Biochemist: The target is the addiction module toxin RelE from the Parcubacteria group, and the binder is an 83-residue minibinder.

Target sequence: MEDSRSPNVSHIVYSPNFERVVRKCKKKDHNLFEQLSNQMEKIIREPILGKPLRYTLKNRRRLHVGSFVLVYEFYNGELRFIDFAHHDRVYKNQ

Starting binder: SKIEEKIKLLKRLARRSRDAIQQLQQLINLYEWFIRVGNDDNDERKLRKKKKSKEDKKEYEKEYKEVIKQIKEAEKELKKELS

In silico complex, binder last:
């Protein structure tokens, strides 16, 4: 039978760059960190929630958190948190 | 029949319970990471700073630890029902 359930997260990877920027965020902006934390929790429950990046064939997705963008990949049960940066930096780099 | 419908529902709930257990395990991982990423490991003059920010950290860490405790209890209950 076909199953319409969302795919499940079996493993999480936090890139070193992601850890660095989130640590700075928690230190400098508690409210933004709480917003980020809530979005990361939602992504674990619904990993295809973020908008796919159309110009790549990778499973990279993005979500806005205020003026910042959370970039992650989800493929084959692996959830990989890649970056959290102001949207100007994310769009200029791609 | 009524019994057949109940059996179908129970099988669906059991499958969802295995998925939910996996989800709870990843949420535990996430909240443990939130605690670690927020801690400074710099120890020198940190006892004085840690005293003042320790009260703030205590409240936030207490909340995250309470969430982890509740998730672990829910995971344990689901595993008990599946065994």
């Amino acid at each position: 039978m076909e199953d319409s359930r969302s795919p499940n997260v079996s493993h999480i990877v936090y890139s070193p760059n992601f850890e660095r920027v989130v640590r700075k965020c928690k230190k400098k902006d508690h409210n933004l960190f709480e917003q980020l934390s809530n979005q990361m929790e939602k992504i674990i429950r619904e990993p295809i929630l973020g908008k796919p990046l159309r110009y790549t064939l990778k499973n990279r997705r993005r979500l806005h958190v205020g003026s910042f963008v959370l970039v992650y990949e989800f493929y084959n049960g692996e959830l990989r948190f890649i970056d959290f940066a102001h949207h100007d930096r994310v769009y200029k780099n791609q | 029949s009524k019994i057949e419908e109940k059996i179908k529902l129970l099988k669906r709930l059991a499958r969802r319970s295995r998925d939910a257990i996996q989800q709870l395990q990843q949420l535990i991982n996430l909240y443990e990471w939130f605690i670690r990423v927020g801690n400074d490991d710099n120890d020198e003059r940190k006892l004085r700073k840690k005293k003042k920010s320790k009260e703030d950290k205590k409240e936030y860490e207490k909340e995250y630890k309470e969430v982890i405790k509740q998730i672990k209890e829910a995971e344990k209950e689901l595993k008990k029902e599946l065994s």

Where do they meet?

Structural biologist: The binder's first helix lies across a hydrophobic patch that includes target Tyr14, Phe33, Met40 and Ile44, bordered by charged side chains and the loop around Asn8. All structures and binding effects here are computed predictions, not laboratory measurements.

Biochemist: With the starting binder as the template, what does Q23V/L30V do?

Structural biologist: Binder Gln23 hydrogen-bonds to the backbone of target Arg45, while binder Leu30 touches target Tyr14, Met40, Glu41 and Ile44. The variant scores above the start and becomes the template. Val23 meets target Asn8, and Val30 keeps only Tyr14 and Ile44. These contacts don't explain the gain.

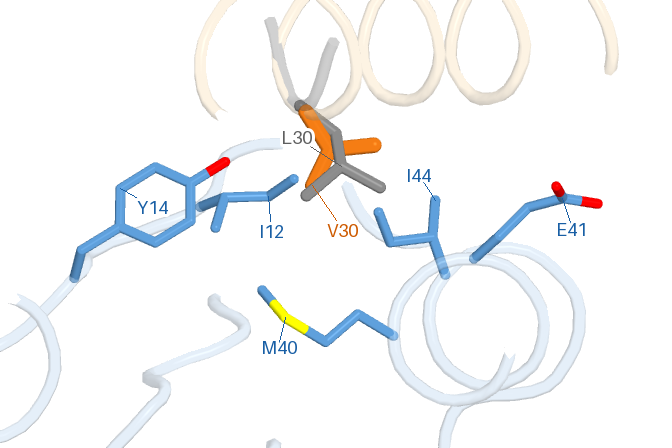
L30V beside target Tyr14, Met40 and Ile44, with the old side chain gray, the new one orange and target residues blue. These views use one predicted model apiece and draw its polar contacts as dashes; the text counts only contacts that most of the models share.

Biochemist: What about L24N?

Structural biologist: Binder Leu24, on the first helix, has no lasting target contact. Predicted affinity is far higher, and this becomes the template. Asn24 makes no lasting contact either, but the binder shifts, gaining hydrogen bonds to target Asn8, Val9 and Arg23 while losing one to Tyr14. The effect is probably indirect.

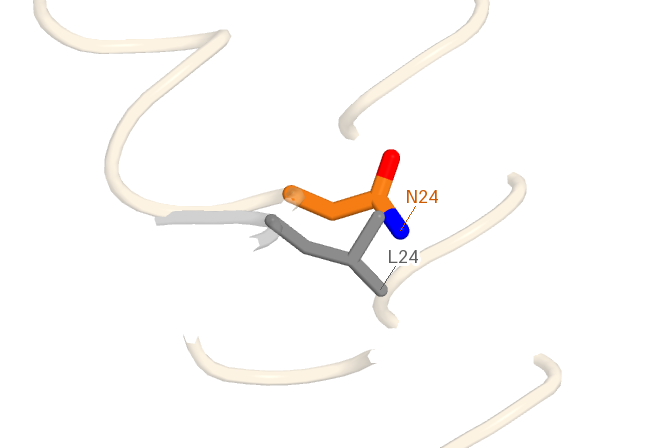
L24N, with no target residue near enough to draw.

Biochemist: And V23R/Q26M?

Structural biologist: Binder Val23 now rests against target Arg45, and Gln26 touches target Val9 and hydrogen-bonds to the Ser10 backbone. The variant scores level with the template, which stays. Met26 lies along target Val9 through Ile12, while Arg23 brings positive charge near target Arg45. Extra packing may offset repulsion and the lost bond.

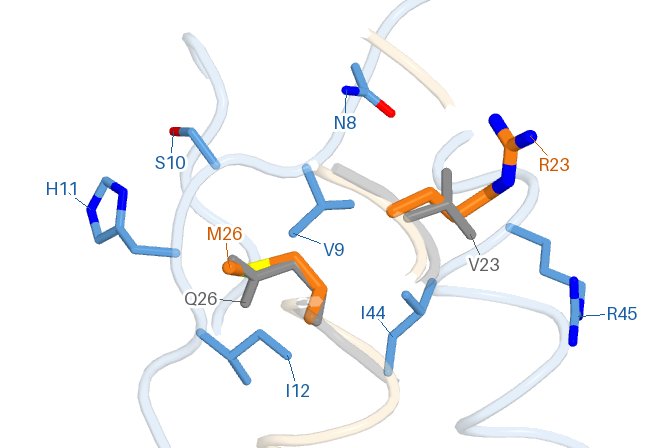
V23R/Q26M near target Val9, Ser10, Ile12 and Arg45.

Biochemist: How does Q26I/G38Y/R45Y fare?

Structural biologist: Binder Gln26 holds the target loop, Gly38 grazes target Lys26, and binder Arg45, on the second helix, forms a salt bridge with target Glu34. This scores far below the template. No reliable arrangement emerges, so the new contacts are unknown; tyrosine replacing glycine might cause crowding.

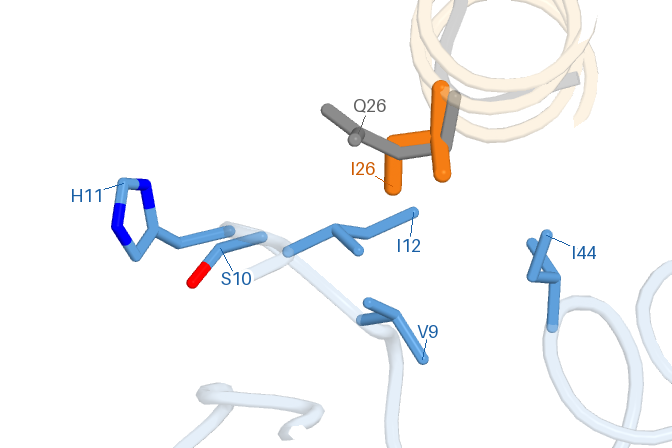
Q26I near target Val9, Ser10 and Ile12.

Biochemist: What happens with L27V/F34G/K46Y?

Structural biologist: Binder Leu27 touches target Glu41 and Ile44, Phe34 covers target Phe33, Ser37 and Met40, and Lys46 meets target Phe33 and pairs with Glu34. Predicted affinity is lower. Val27 keeps its partners and Tyr46 trades the salt bridge for packing and a hydrogen bond, but Gly34 retains only a backbone bond to target Lys26. Removing that aromatic ring is a plausible cause, though not isolated.

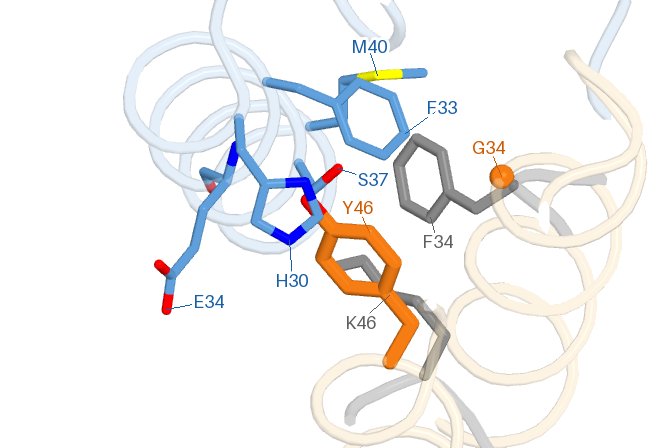
F34G/K46Y near target Phe33, Glu34, Ser37 and Met40.

Biochemist: And R15D/Q22V/V23D?

Structural biologist: Binder Arg15 pairs with target Glu2, Gln22 hydrogen-bonds to target Asn8 and Val9, and Val23 touches target Arg45. The variant scores below the template. Asp15 finds target Arg5, but Val22 and Asp23 on the binder only skim the surface. The new charge pairing apparently cannot replace the lost contacts.

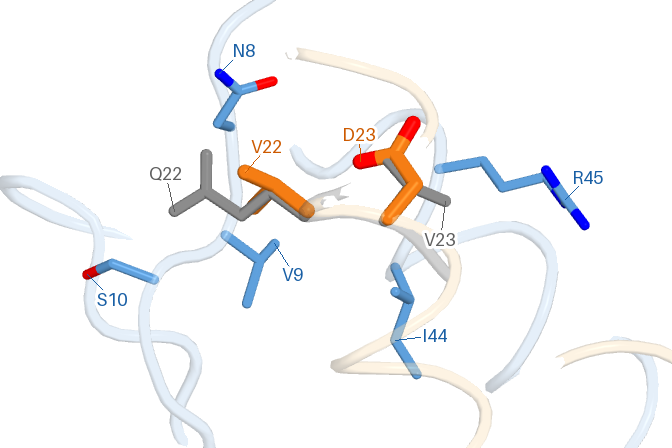
Q22V/V23D near target Asn8, Val9 and Arg45.

Biochemist: What does V30L do alone?

Structural biologist: Binder Val30 touches just target Ile44. Predicted affinity is about the same, so the template stays. Leucine also reaches target Tyr14, Met40 and Glu41, yet either aliphatic side chain seems sufficient here.

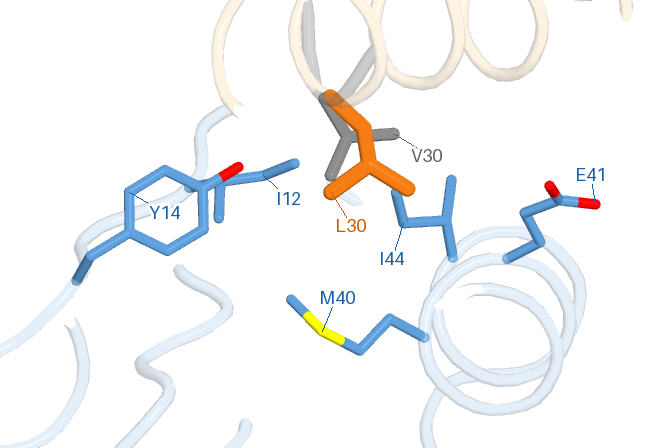
V30L among target Tyr14, Met40, Glu41 and Ile44.

Biochemist: What about Q22I/W33Q?

Structural biologist: Binder Gln22 bonds to the target loop, and Trp33 nestles among target Tyr14, Phe18, Glu19, Val22 and Met40. Predicted affinity is far lower. Ile22 cannot make side-chain hydrogen bonds, and Gln33 keeps only target Tyr14. Loosening two separate parts of the interface probably explains the large drop.

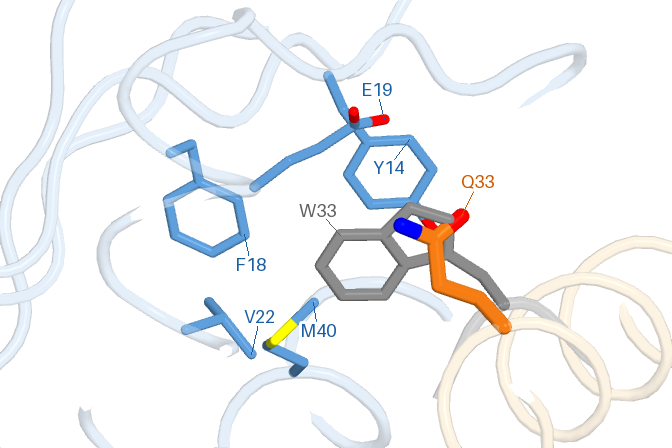
W33Q among target Tyr14, Phe18, Val22 and Met40.

Biochemist: And V23I/Q26A/R45A?

Structural biologist: Binder Val23 touches target Arg45, Gln26 bonds to target Ser10, and binder Arg45 pairs with target Glu34. The variant scores alongside the template, which is kept. Ile23 preserves its contact and Ala26 still meets target Val9, but the hydrogen bond and salt bridge disappear, suggesting neither is essential.

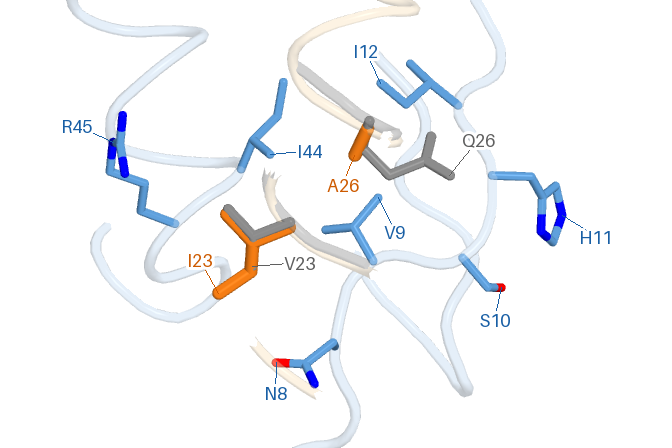
V23I/Q26A near target Val9, Ser10 and Arg45.

Biochemist: How does W33H/D40N compare?

Structural biologist: Binder Trp33 spans the hydrophobic patch, while Asp40, in the binder's loop, brushes target Lys26. This scores below the template. His33 reaches only target Tyr14 and Glu19, and Asn40 has no lasting partner. The smaller, more polar ring likely covers the patch poorly.

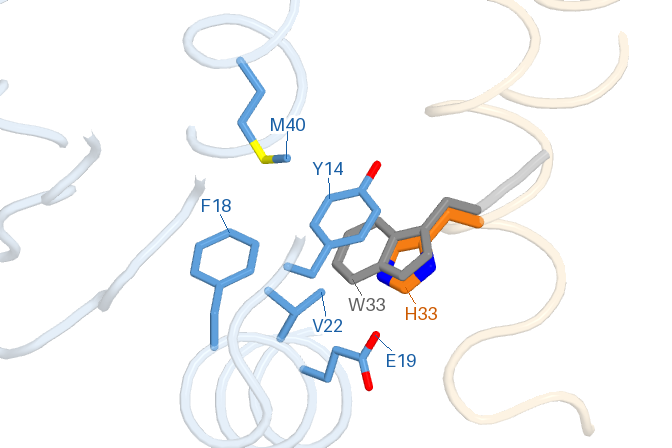
W33H among target Tyr14, Phe18, Glu19 and Met40.

Biochemist: What does V37E do?

Structural biologist: Binder Val37 leans on target Arg23 and hydrogen-bonds to it through the backbone. Predicted affinity is lower. Glu37 replaces those contacts with a salt bridge to the same arginine, which may not repay the cost of stripping water from the charges.

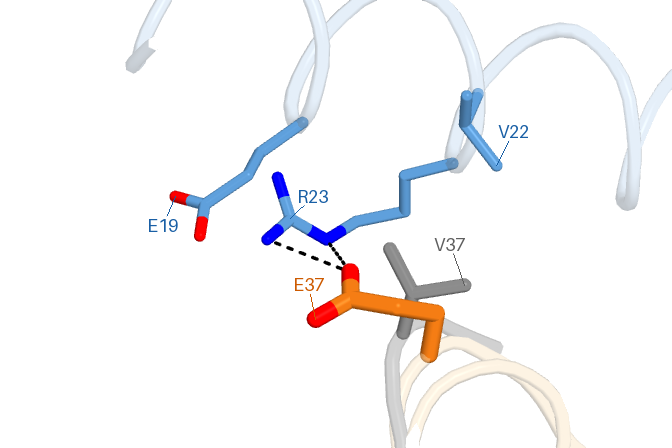
V37E near target Glu19, Val22 and Arg23.

Biochemist: And R15H?

Structural biologist: Binder Arg15 forms a salt bridge with target Glu2. Predicted affinity is essentially unchanged, and the template stays. His15 hardly reaches that glutamate, so this peripheral pairing seems to contribute little.

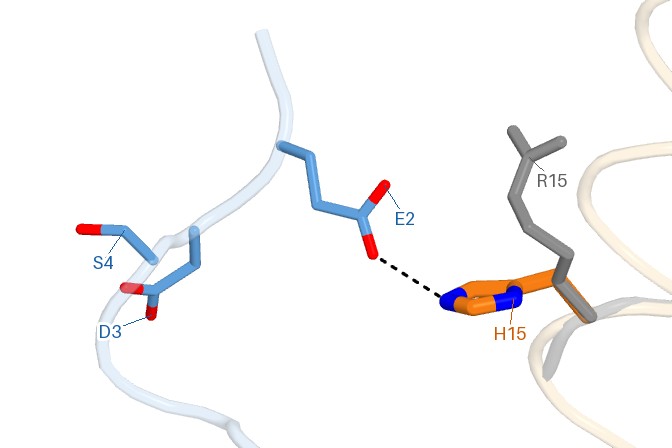
R15H near target Glu2, Asp3 and Ser4.

Biochemist: What about V30K/W33A/V37M?

Structural biologist: Binder Val30 touches target Ile44, Trp33 covers the patch, and Val37 meets target Arg23. The variant scores below the template. Lys30 gains a salt bridge to target Glu41 and bonds to Ser37, while Met37 reaches target Tyr14, Glu19 and Val22. Ala33 keeps only target Tyr14, and the additions probably cannot make up for the missing tryptophan.

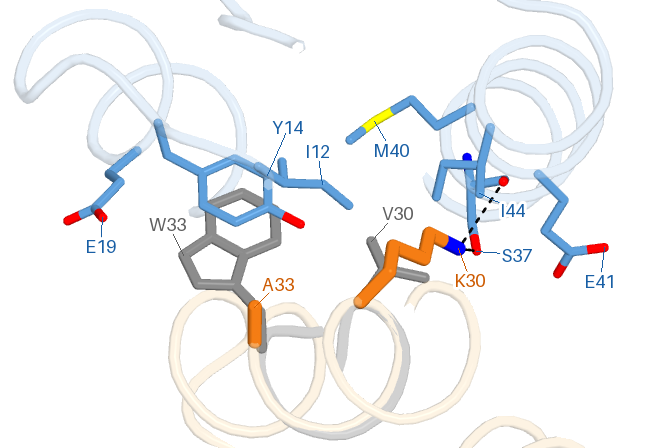
V30K/W33A near target Tyr14, Ser37, Met40 and Glu41.

Biochemist: How does D19I fare?

Structural biologist: Binder Asp19 touches and hydrogen-bonds to target Asn8. The substitution scores even with the template and is not kept. Ile19 still lies against that asparagine, though binder positions 19 and 22 lose their hydrogen bonds to the loop. Nonpolar contact may compensate.

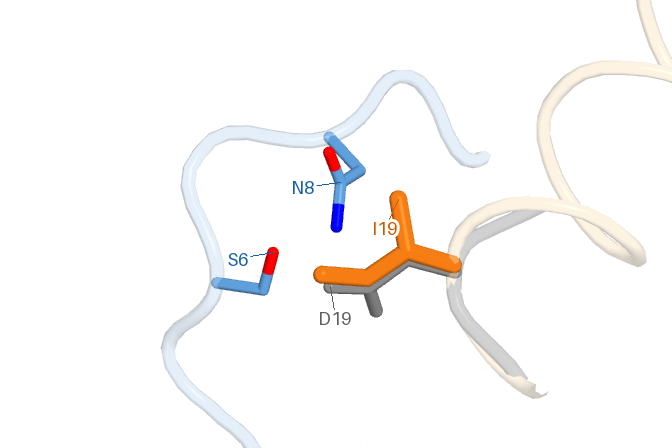
D19I near target Ser6 and Asn8.

Biochemist: And W33Y/K49R/E75I?

Structural biologist: Binder Trp33 sits on the patch, Lys49 engages target Asn38 and Glu41, and Glu75 has no lasting target contact. Predicted affinity is lower. Arg49 preserves the lysine's interactions and Ile75 adds none, but Tyr33 loses target Phe18, Val22 and Met40. The smaller ring is again the likeliest cause.

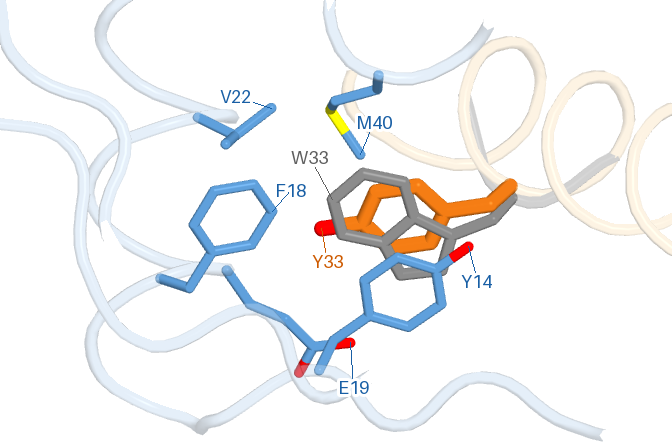
W33Y among target Tyr14, Phe18, Val22 and Met40.

Biochemist: What happens with V30L/G38T/K46I?

Structural biologist: Binder Val30 touches target Ile44, Gly38 grazes target Lys26, and Lys46 contacts target Phe33 and Glu34. This scores above the template and replaces it. Leu30 broadens its contact, Thr38 meets target Lys26 and Phe33, and Ile46 keeps target Phe33 without the salt bridge. Binder Asp40 also pairs with target Lys26. Since V30L alone is neutral, the gain probably involves the other substitutions, perhaps through better burial of target Phe33.

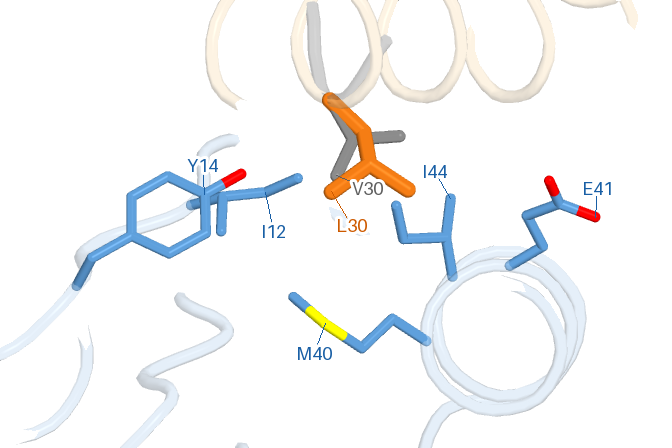
V30L beside target Tyr14, Met40, Glu41 and Ile44.

Biochemist: And Q26M/L27I?

Structural biologist: Binder Gln26 contacts target Val9 and Ser10, and Leu27 touches target Glu41 and Ile44. Predicted affinity is similar, so the template stays. Met26 adds target Ile12 and Ile27 adds target Arg45, but hydrogen bonds to the loop and binder Lys49's salt bridge are lost. Gains and losses may cancel.

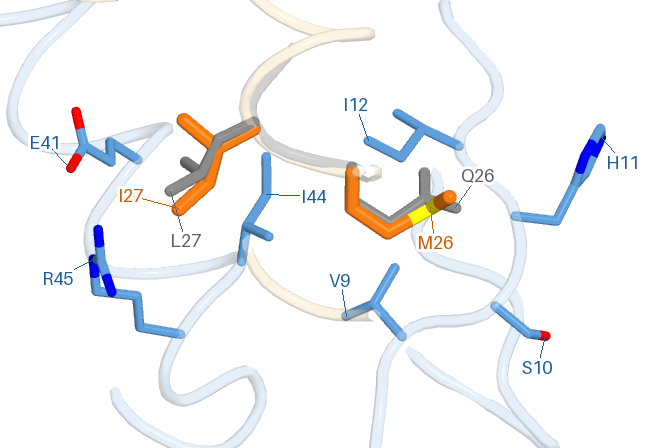
Q26M/L27I near target Val9, Ile12, Glu41 and Ile44.

Biochemist: Which design is best overall?

Structural biologist: The one carrying Q23V/L24N/G38T/K46I, with binder position 30 back at leucine. It scores far above the start, and its interface is confidently predicted.

Final binder: SKIEEKIKLLKRLARRSRDAIQVNQQLINLYEWFIRVTNDDNDERILRKKKKSKEDKKEYEKEYKEVIKQIKEAEKELKKELS

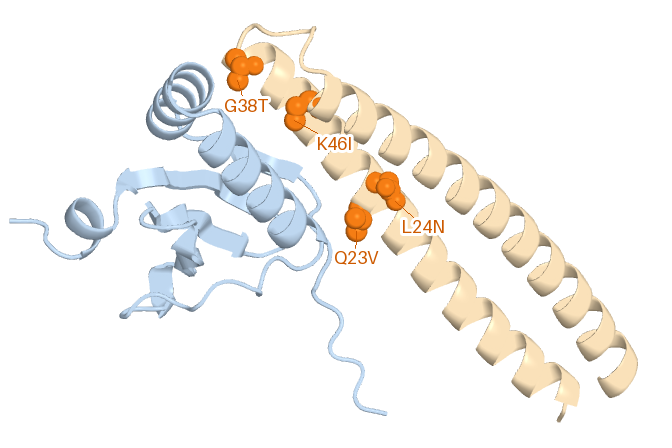
The final complex, with the target pale blue, the binder pale orange and side chains that differ from the start as orange spheres.

Biochemist: What does this target want from a binder?

Structural biologist: The predictions favor a hydrophobic center on the binder: tryptophan at 33 against target Tyr14 and Phe18, phenylalanine at 34 over target Phe33 and Met40, and aliphatic side chains at 27, 30 and 37. They also favor binder Thr38 and Ile46 together around target Phe33, and asparagine over leucine at 24, apparently for positioning.

At the rim, binder Gln22 bonds to the target loop, Asp40 pairs with target Lys26, and Lys49 with target Glu41, while binder positions 15, 19, 23 and 26 tolerate some variety. The predictions argue against glutamate at 37 and, from combined substitutions only, against glycine at 34 or smaller side chains at 33. A new salt bridge seems a poor trade for central hydrophobic packing.